The target is a bacterial AsnC family transcriptional regulator.

Target sequence: MWLSTKGRYAVRIMLELALHDKGQIVSVREISGNQEITPQYVEQIMVKLRKAGLIESIRGPAGGYRLIKEASSITAGDIIRPLEGHIGPVFCVDPMISKKKCHRSPTCATKLLWKKVGEKMTEVLDTTTLDDLVKMDREMQGK

Starting minibinder sequence: GHGGEDPEEEEFFQFMMMMAVLLMPENKGESEKSKKARALSFHIMIAPSAKEAWRLMQELAKVLQ

The structures and binding effects described here all come from computed predictions rather than measurements.

## Candidate 1: P25I, N27V, F42M

With P25I and N27V in a binder loop and F42M in helix 2, predicted affinity decreases sharply. Neither original loop residue has a steady partner, whereas F42 rests against the target's V124, L125, T128, L133 and M136. Losing that ring is a plausible cause, but the new binder cannot be placed reliably enough to tell. The starting design remains the reference, the best design so far.

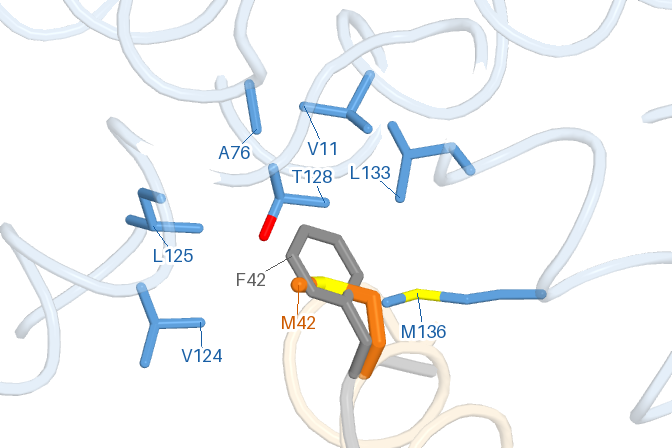
F42M near target V124, L125, L133 and M136, with the old side chain gray, the new one orange and target residues blue. These views use one predicted model apiece and draw its polar contacts as dashes; some don't hold up in repeat predictions, and the text doesn't count them.

## Candidate 2: F13I

F13I trades a ring in helix 1 for a smaller, branched side chain, and the modelled interface improves. Both residues touch target R8. Binder E10 now forms a salt bridge with that arginine, while binder M17 and M45 reach target M121 and V124, respectively. Less bulk may let these other residues settle closer. F13I joins the reference.

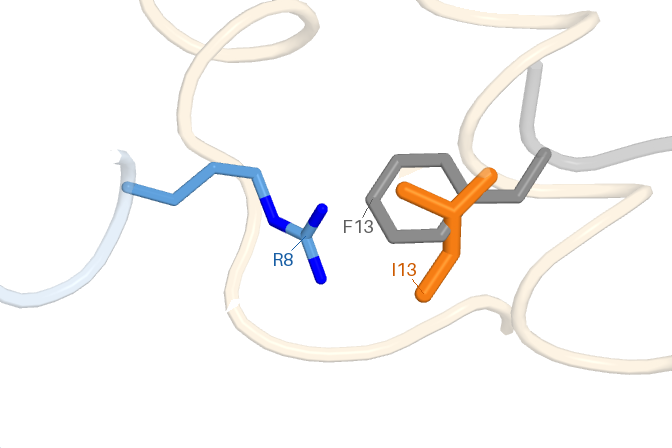
F13I beside target R8.

## Candidate 3: E5P, M17I

Pairing E5P in the opening loop with M17I in helix 1 makes the modelled interaction stronger. Proline meets target T5, where glutamate has no steady contact. Of methionine's target partners, W2, L3, R8 and M121, isoleucine keeps only W2, though binder M45 picks up L3. A stiffer loop may help, but the two effects cannot be separated. Both replacements carry forward.

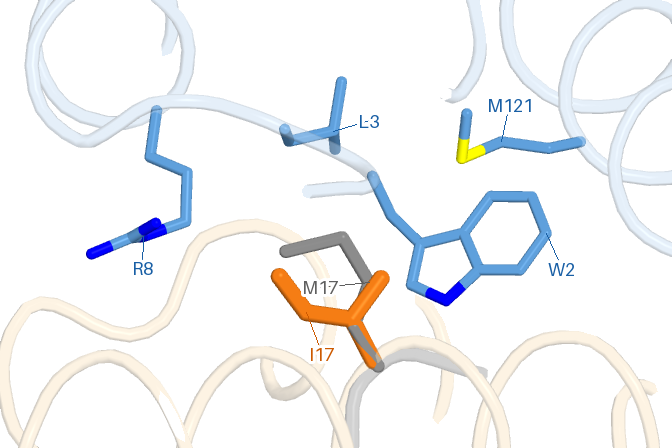
M17I with target W2, L3, R8 and M121.

## Candidate 4: F42M

When F42M is the only replacement, predicted affinity decreases. Methionine retains target A76, L125, T128 and L133 and adds V11, but gives up V124 and M136. A broad, rigid ring probably fills this mostly hydrophobic patch better than a flexible chain does. A new salt bridge from binder K36 to target E139 does not make up the difference, and the reference keeps F42.

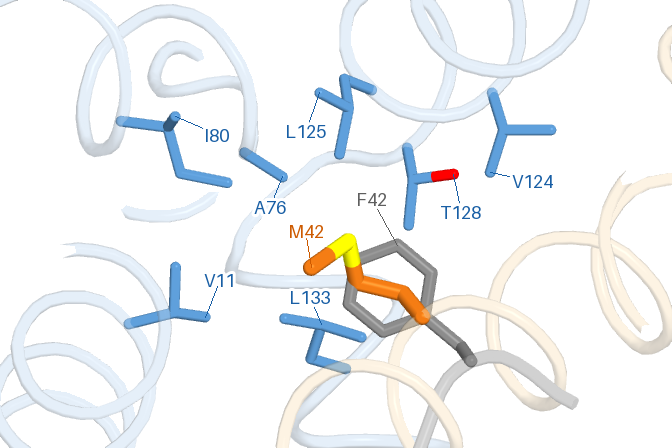
F42M among target V11, A76, L125, T128 and L133.

## Candidate 5: P25I, P48G

Replacing two loop prolines, through P25I and P48G, leaves predicted affinity about the same. Isoleucine finds target K116, V117 and K120. Glycine preserves the backbone hydrogen bond to target Y9 but gives up contact with target R12, which forms a salt bridge with binder E52. Losses elsewhere, including binder M18's contact with target V117, may offset the gains. The reference is unchanged.

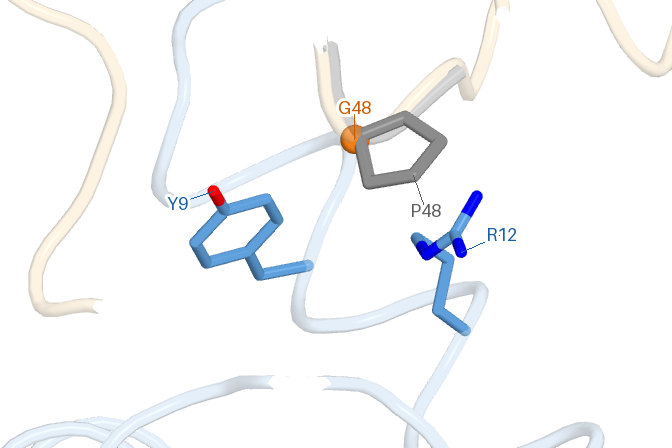
P48G next to target Y9 and R12.

## Candidate 6: K36R

K36R exchanges one positive side chain for another in helix 2, and the modelled interaction holds roughly steady. Lysine only grazes target E139, and arginine does little more, brushing E139 and M140. Neither makes a firm contact here, which fits the neutral result. The replacement is not adopted.

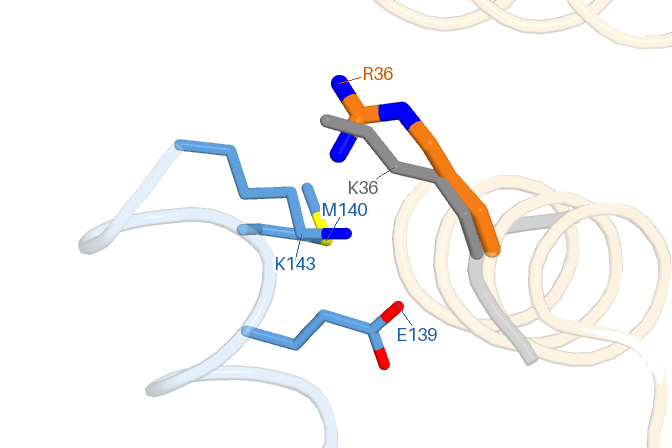
K36R near target E139, M140 and K143.

## Candidate 7: P25I, K35R, E59R

This candidate combines the loop replacement P25I with K35R in helix 2 and E59R in helix 3, and the modelled interface deteriorates. Binder R35 turns a glancing contact with target E139 into a salt bridge. Two previously unengaged positions also find partners: I25 touches target K120, and R59 hydrogen-bonds to the backbone of target M140.

However, binder M18 loses target V117, and binder M24 loses its backbone hydrogen bond to target K120. These may matter more than the additions. The reference stands.

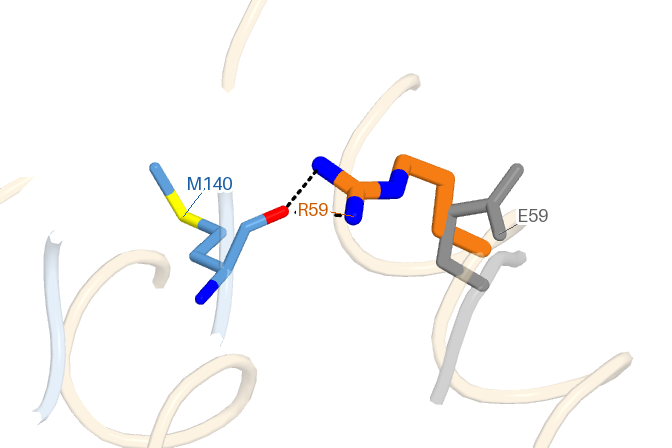
E59R beside target M140.

## Candidate 8: K36R, P48G, E59R

With K36R, P48G and E59R together, predicted affinity increases. The arginines, at positions that had little or no contact, hydrogen-bond to the target backbone, R36 at E139 and R59 at M140. Their long, positive side chains suit the exposed carbonyls at the end of a target helix.

Binder G48 keeps the bond to target Y9, and binder E52 again pairs with target R12, perhaps using room the proline vacates. No single replacement can take the credit, and all three enter the reference.

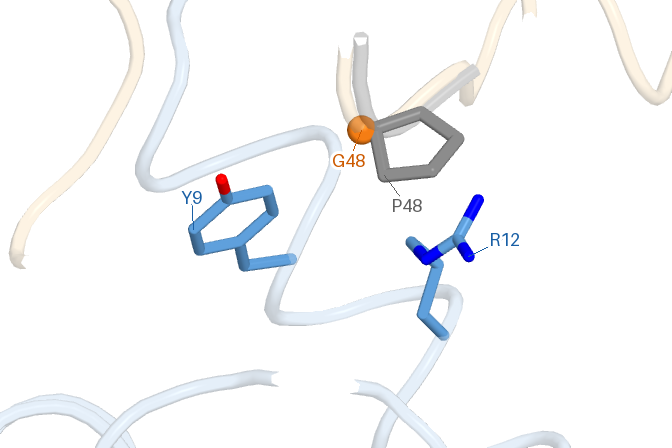
P48G with target Y9 and R12.

## Candidate 9: F42M, L56N

Combining F42M in helix 2 with L56N in helix 3 weakens the modelled interaction. Position 42 gains target A76 but again loses V124 and M136. Leucine lies against target M140, which the polar asparagine hardly reaches. Both replacements appear to thin the hydrophobic packing, and neither is kept.

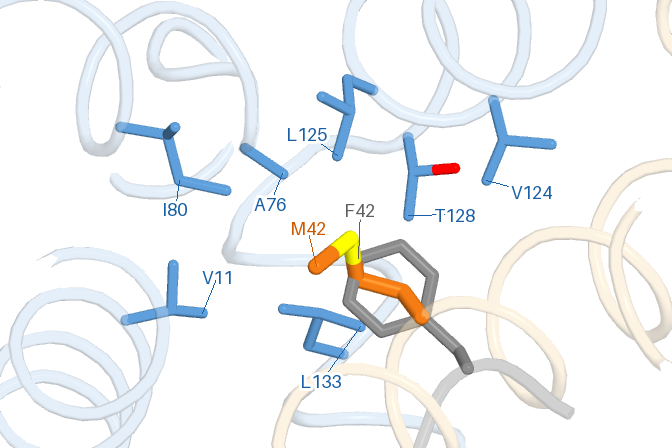
F42M amid target A76, V124, L125, T128 and L133.

## Candidate 10: S41M, F42M, L56N

Here S41M in helix 2 accompanies F42M and L56N, and predicted affinity decreases against the reference. Unlike serine, M41 reaches target V124. Yet position 42 loses target M136, position 56 loosens its hold on target M140, and binder M24 no longer touches V124. The extra methionine does not rescue the pair, so all three are dropped.

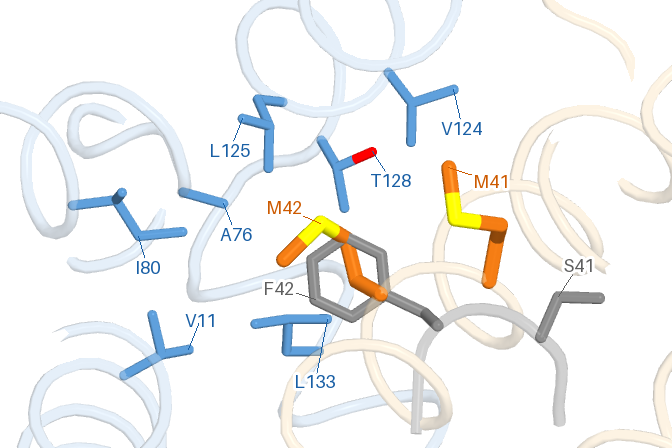
F42M and S41M near target A76, V124, L125 and L133.

## Candidate 11: S41M

With S41M by itself, the modelled interface deteriorates greatly. Methionine again touches target V124 while binder M24 loses it, suggesting competition for one surface. Binder P5 and M18 also part from target T5 and V117, respectively. The contacts do not explain why the penalty is larger than in candidate 10. Serine stays.

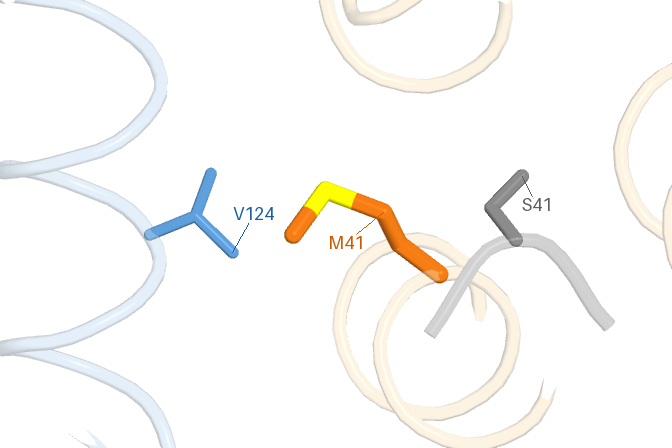
S41M beside target V124.

## Candidate 12: P25I

Tested alone, the loop replacement P25I makes the modelled interaction weaker. Isoleucine reaches target K116 and K120, where proline has no lasting partner. But as in candidates 5 and 7, binder M18 loses target V117 and binder M24 loses its hydrogen bond to target K120. Proline may hold the loop in a shape that serves its neighbours, and it remains in the reference.

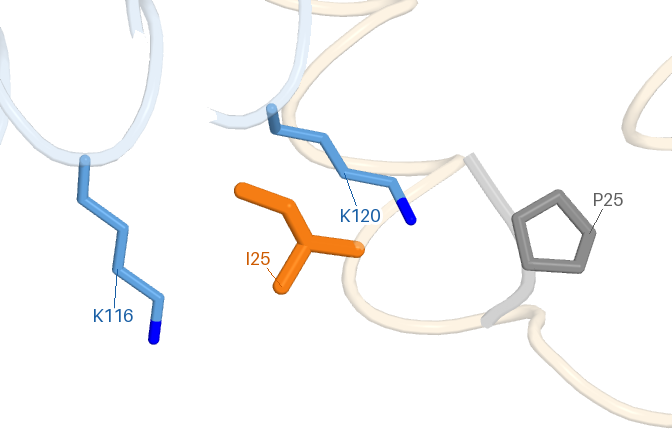
P25I near target K116 and K120, with the old binder overlaid on the new pose.

## Candidate 13: N27V, K35R

N27V in the loop and K35R in helix 2 bring no clear change in predicted affinity. Position 27 has no steady target contact either way. R35 converts a faint touch on target E139 into a salt bridge, and binder E32 no longer sits near that like charge. Water may compete with such a bridge and limit its value. Neither replacement carries forward.

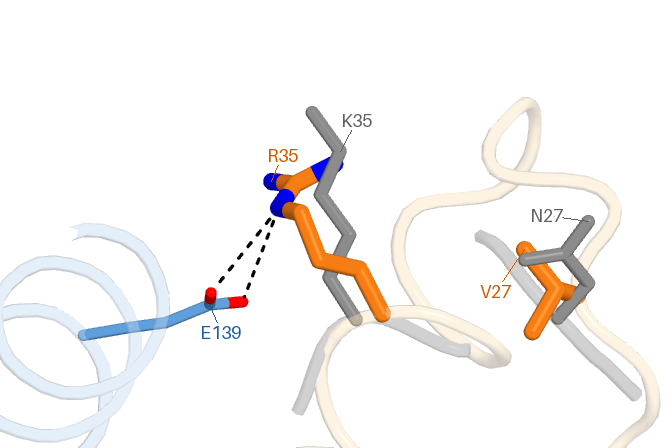
K35R and N27V, shown with target E139.

## Candidate 14: P5I, L22Y, L40D

With P5I in the opening loop, L22Y in helix 1 and L40D in helix 2, predicted affinity decreases steeply. The original residues touch target T5, V117 and M140, respectively, and the candidate has no trustworthy bound arrangement. Aspartate would put a charge against a hydrophobic partner, and tyrosine may be too bulky, but the cause is unresolved. The reference holds.

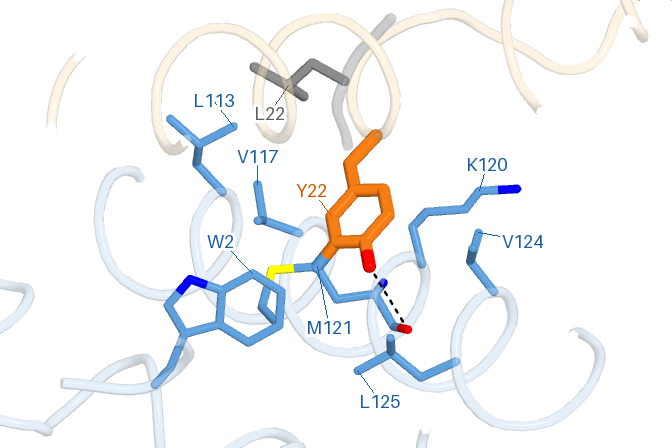
L22Y with target L113, V117, K120 and M121.

## Candidate 15: K35R, F42M

K35R and F42M both alter helix 2, and the modelled interface deteriorates. This time position 35 moves from the fringe of target E139 to target D132, while position 42 again exchanges target V124 and M136 for A76. Binder contacts with target W2 and T5 also fall away. Given candidate 4, the missing ring is the likelier cause. Both replacements are set aside.

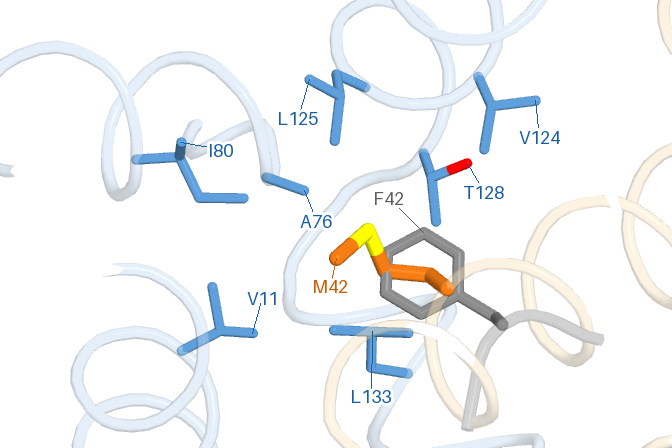
F42M surrounded by target A76, V124, L125, T128 and L133.

## Candidate 16: F42M, G48P, R59K

When F42M comes with G48P in the following loop and R59K in helix 3, the modelled interaction gets weaker. M42 lacks the ring's contacts with target V124 and M136. Proline skims target R12 without glycine's bond to target Y9, and lysine touches target M140 without arginine's bond to its backbone. Any of these losses could contribute, and the reference is retained.

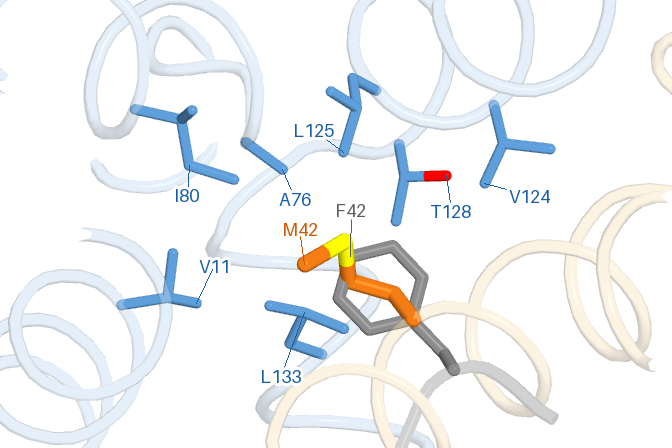
F42M facing target V11, A76, L125, T128 and L133.

## Candidate 17: V21A, H43F, G48P

V21A in helix 1, H43F in helix 2 and the loop replacement G48P produce a large decrease in predicted affinity. In the reference, V21 spans target V117, K120 and M121, H43 meets target M136, D137 and M140, and G48 bonds to target Y9. Alanine offers less surface, and phenylalanine may suit the acidic D137 poorly, but the binder's placement is too uncertain to check. Nothing carries forward.

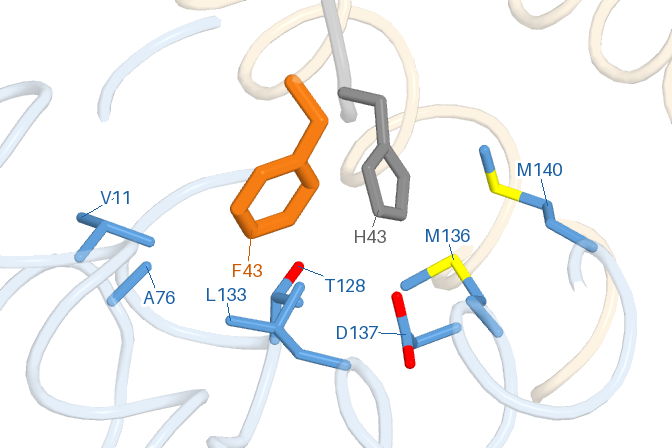
H43F near target M136, D137 and M140.

## Candidate 18: Q14I, I46T

With Q14I in helix 1 and I46T in helix 2, the modelled interface deteriorates severely. Q14 touches target M1 and hydrogen-bonds to the backbone of target W2 and L3, bonds an isoleucine side chain cannot make. I46 sits against target V11 and R12, where threonine would be smaller and more polar. With no dependable complex to inspect, either could be responsible. Both are discarded.

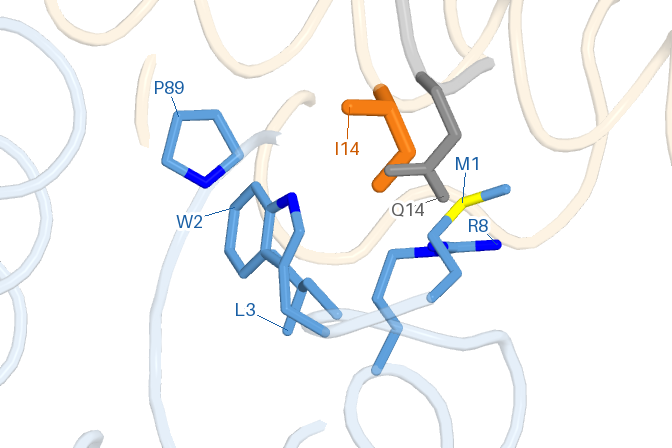
Q14I beside target M1, W2 and L3.

## Candidate 19: V21A, P25I

V21A in helix 1 and P25I in the adjoining loop leave the modelled interaction much weaker. Alanine keeps target M121 but loses V117 and K120. Isoleucine gains target K120 and V124, while binder M24 again loses its backbone hydrogen bond. The drop exceeds that for P25I alone, suggesting that valine's bulk matters. The reference stays as it is.

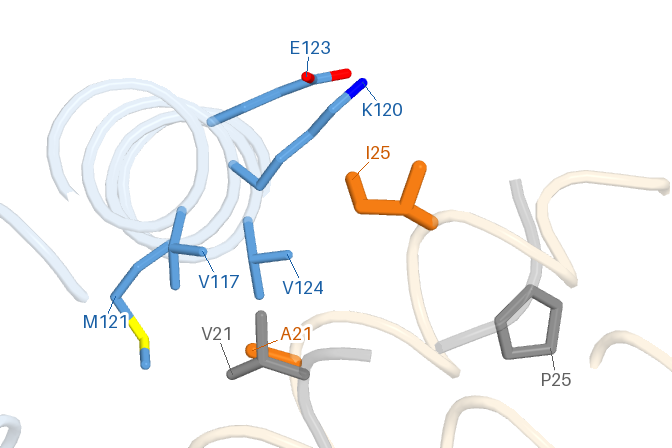
V21A and P25I with target V117, K120, M121 and V124.

## What the predictions favor

The best design overall is candidate 8, which carries E5P, F13I, M17I, K36R, P48G and E59R. Its predicted affinity is far higher than the starting design's, and its interface is modelled with confidence.

Final sequence: GHGGPDPEEEEFIQFMIMMAVLLMPENKGESEKSKRARALSFHIMIAGSAKEAWRLMQRLAKVLQ

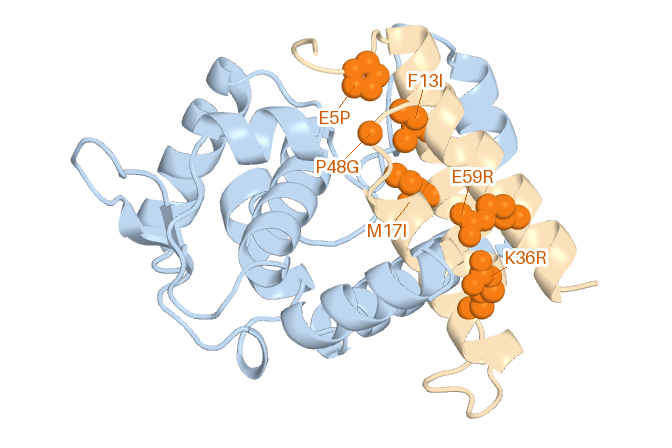
The final complex, with the target pale blue, the binder pale orange and side chains that differ from the start as orange spheres.

The predictions favor a hydrophobic centre. The clearest preference is for phenylalanine at binder position 42, covering target V124, L125, T128, L133 and M136. Combined replacements also point, less directly, to valine at 21 and nonpolar side chains at 22, 40, 46 and 56, facing target V117, M140 and V11.

Around that centre, the favored design makes polar contacts. Binder Q14, R36 and R59 hydrogen-bond to the target backbone, binder H43 lies beside target D137, and binder E10 and E52 pair with target R8 and R12. Those two salt bridges appear alongside smaller residues nearby, isoleucine at 13 and glycine at 48.

The predictions argue against methionine at binder positions 41 and 42, and against isoleucine in place of P25. Each can create a new contact, but established ones disappear as it does, so a replacement is best judged by what happens across the whole interface.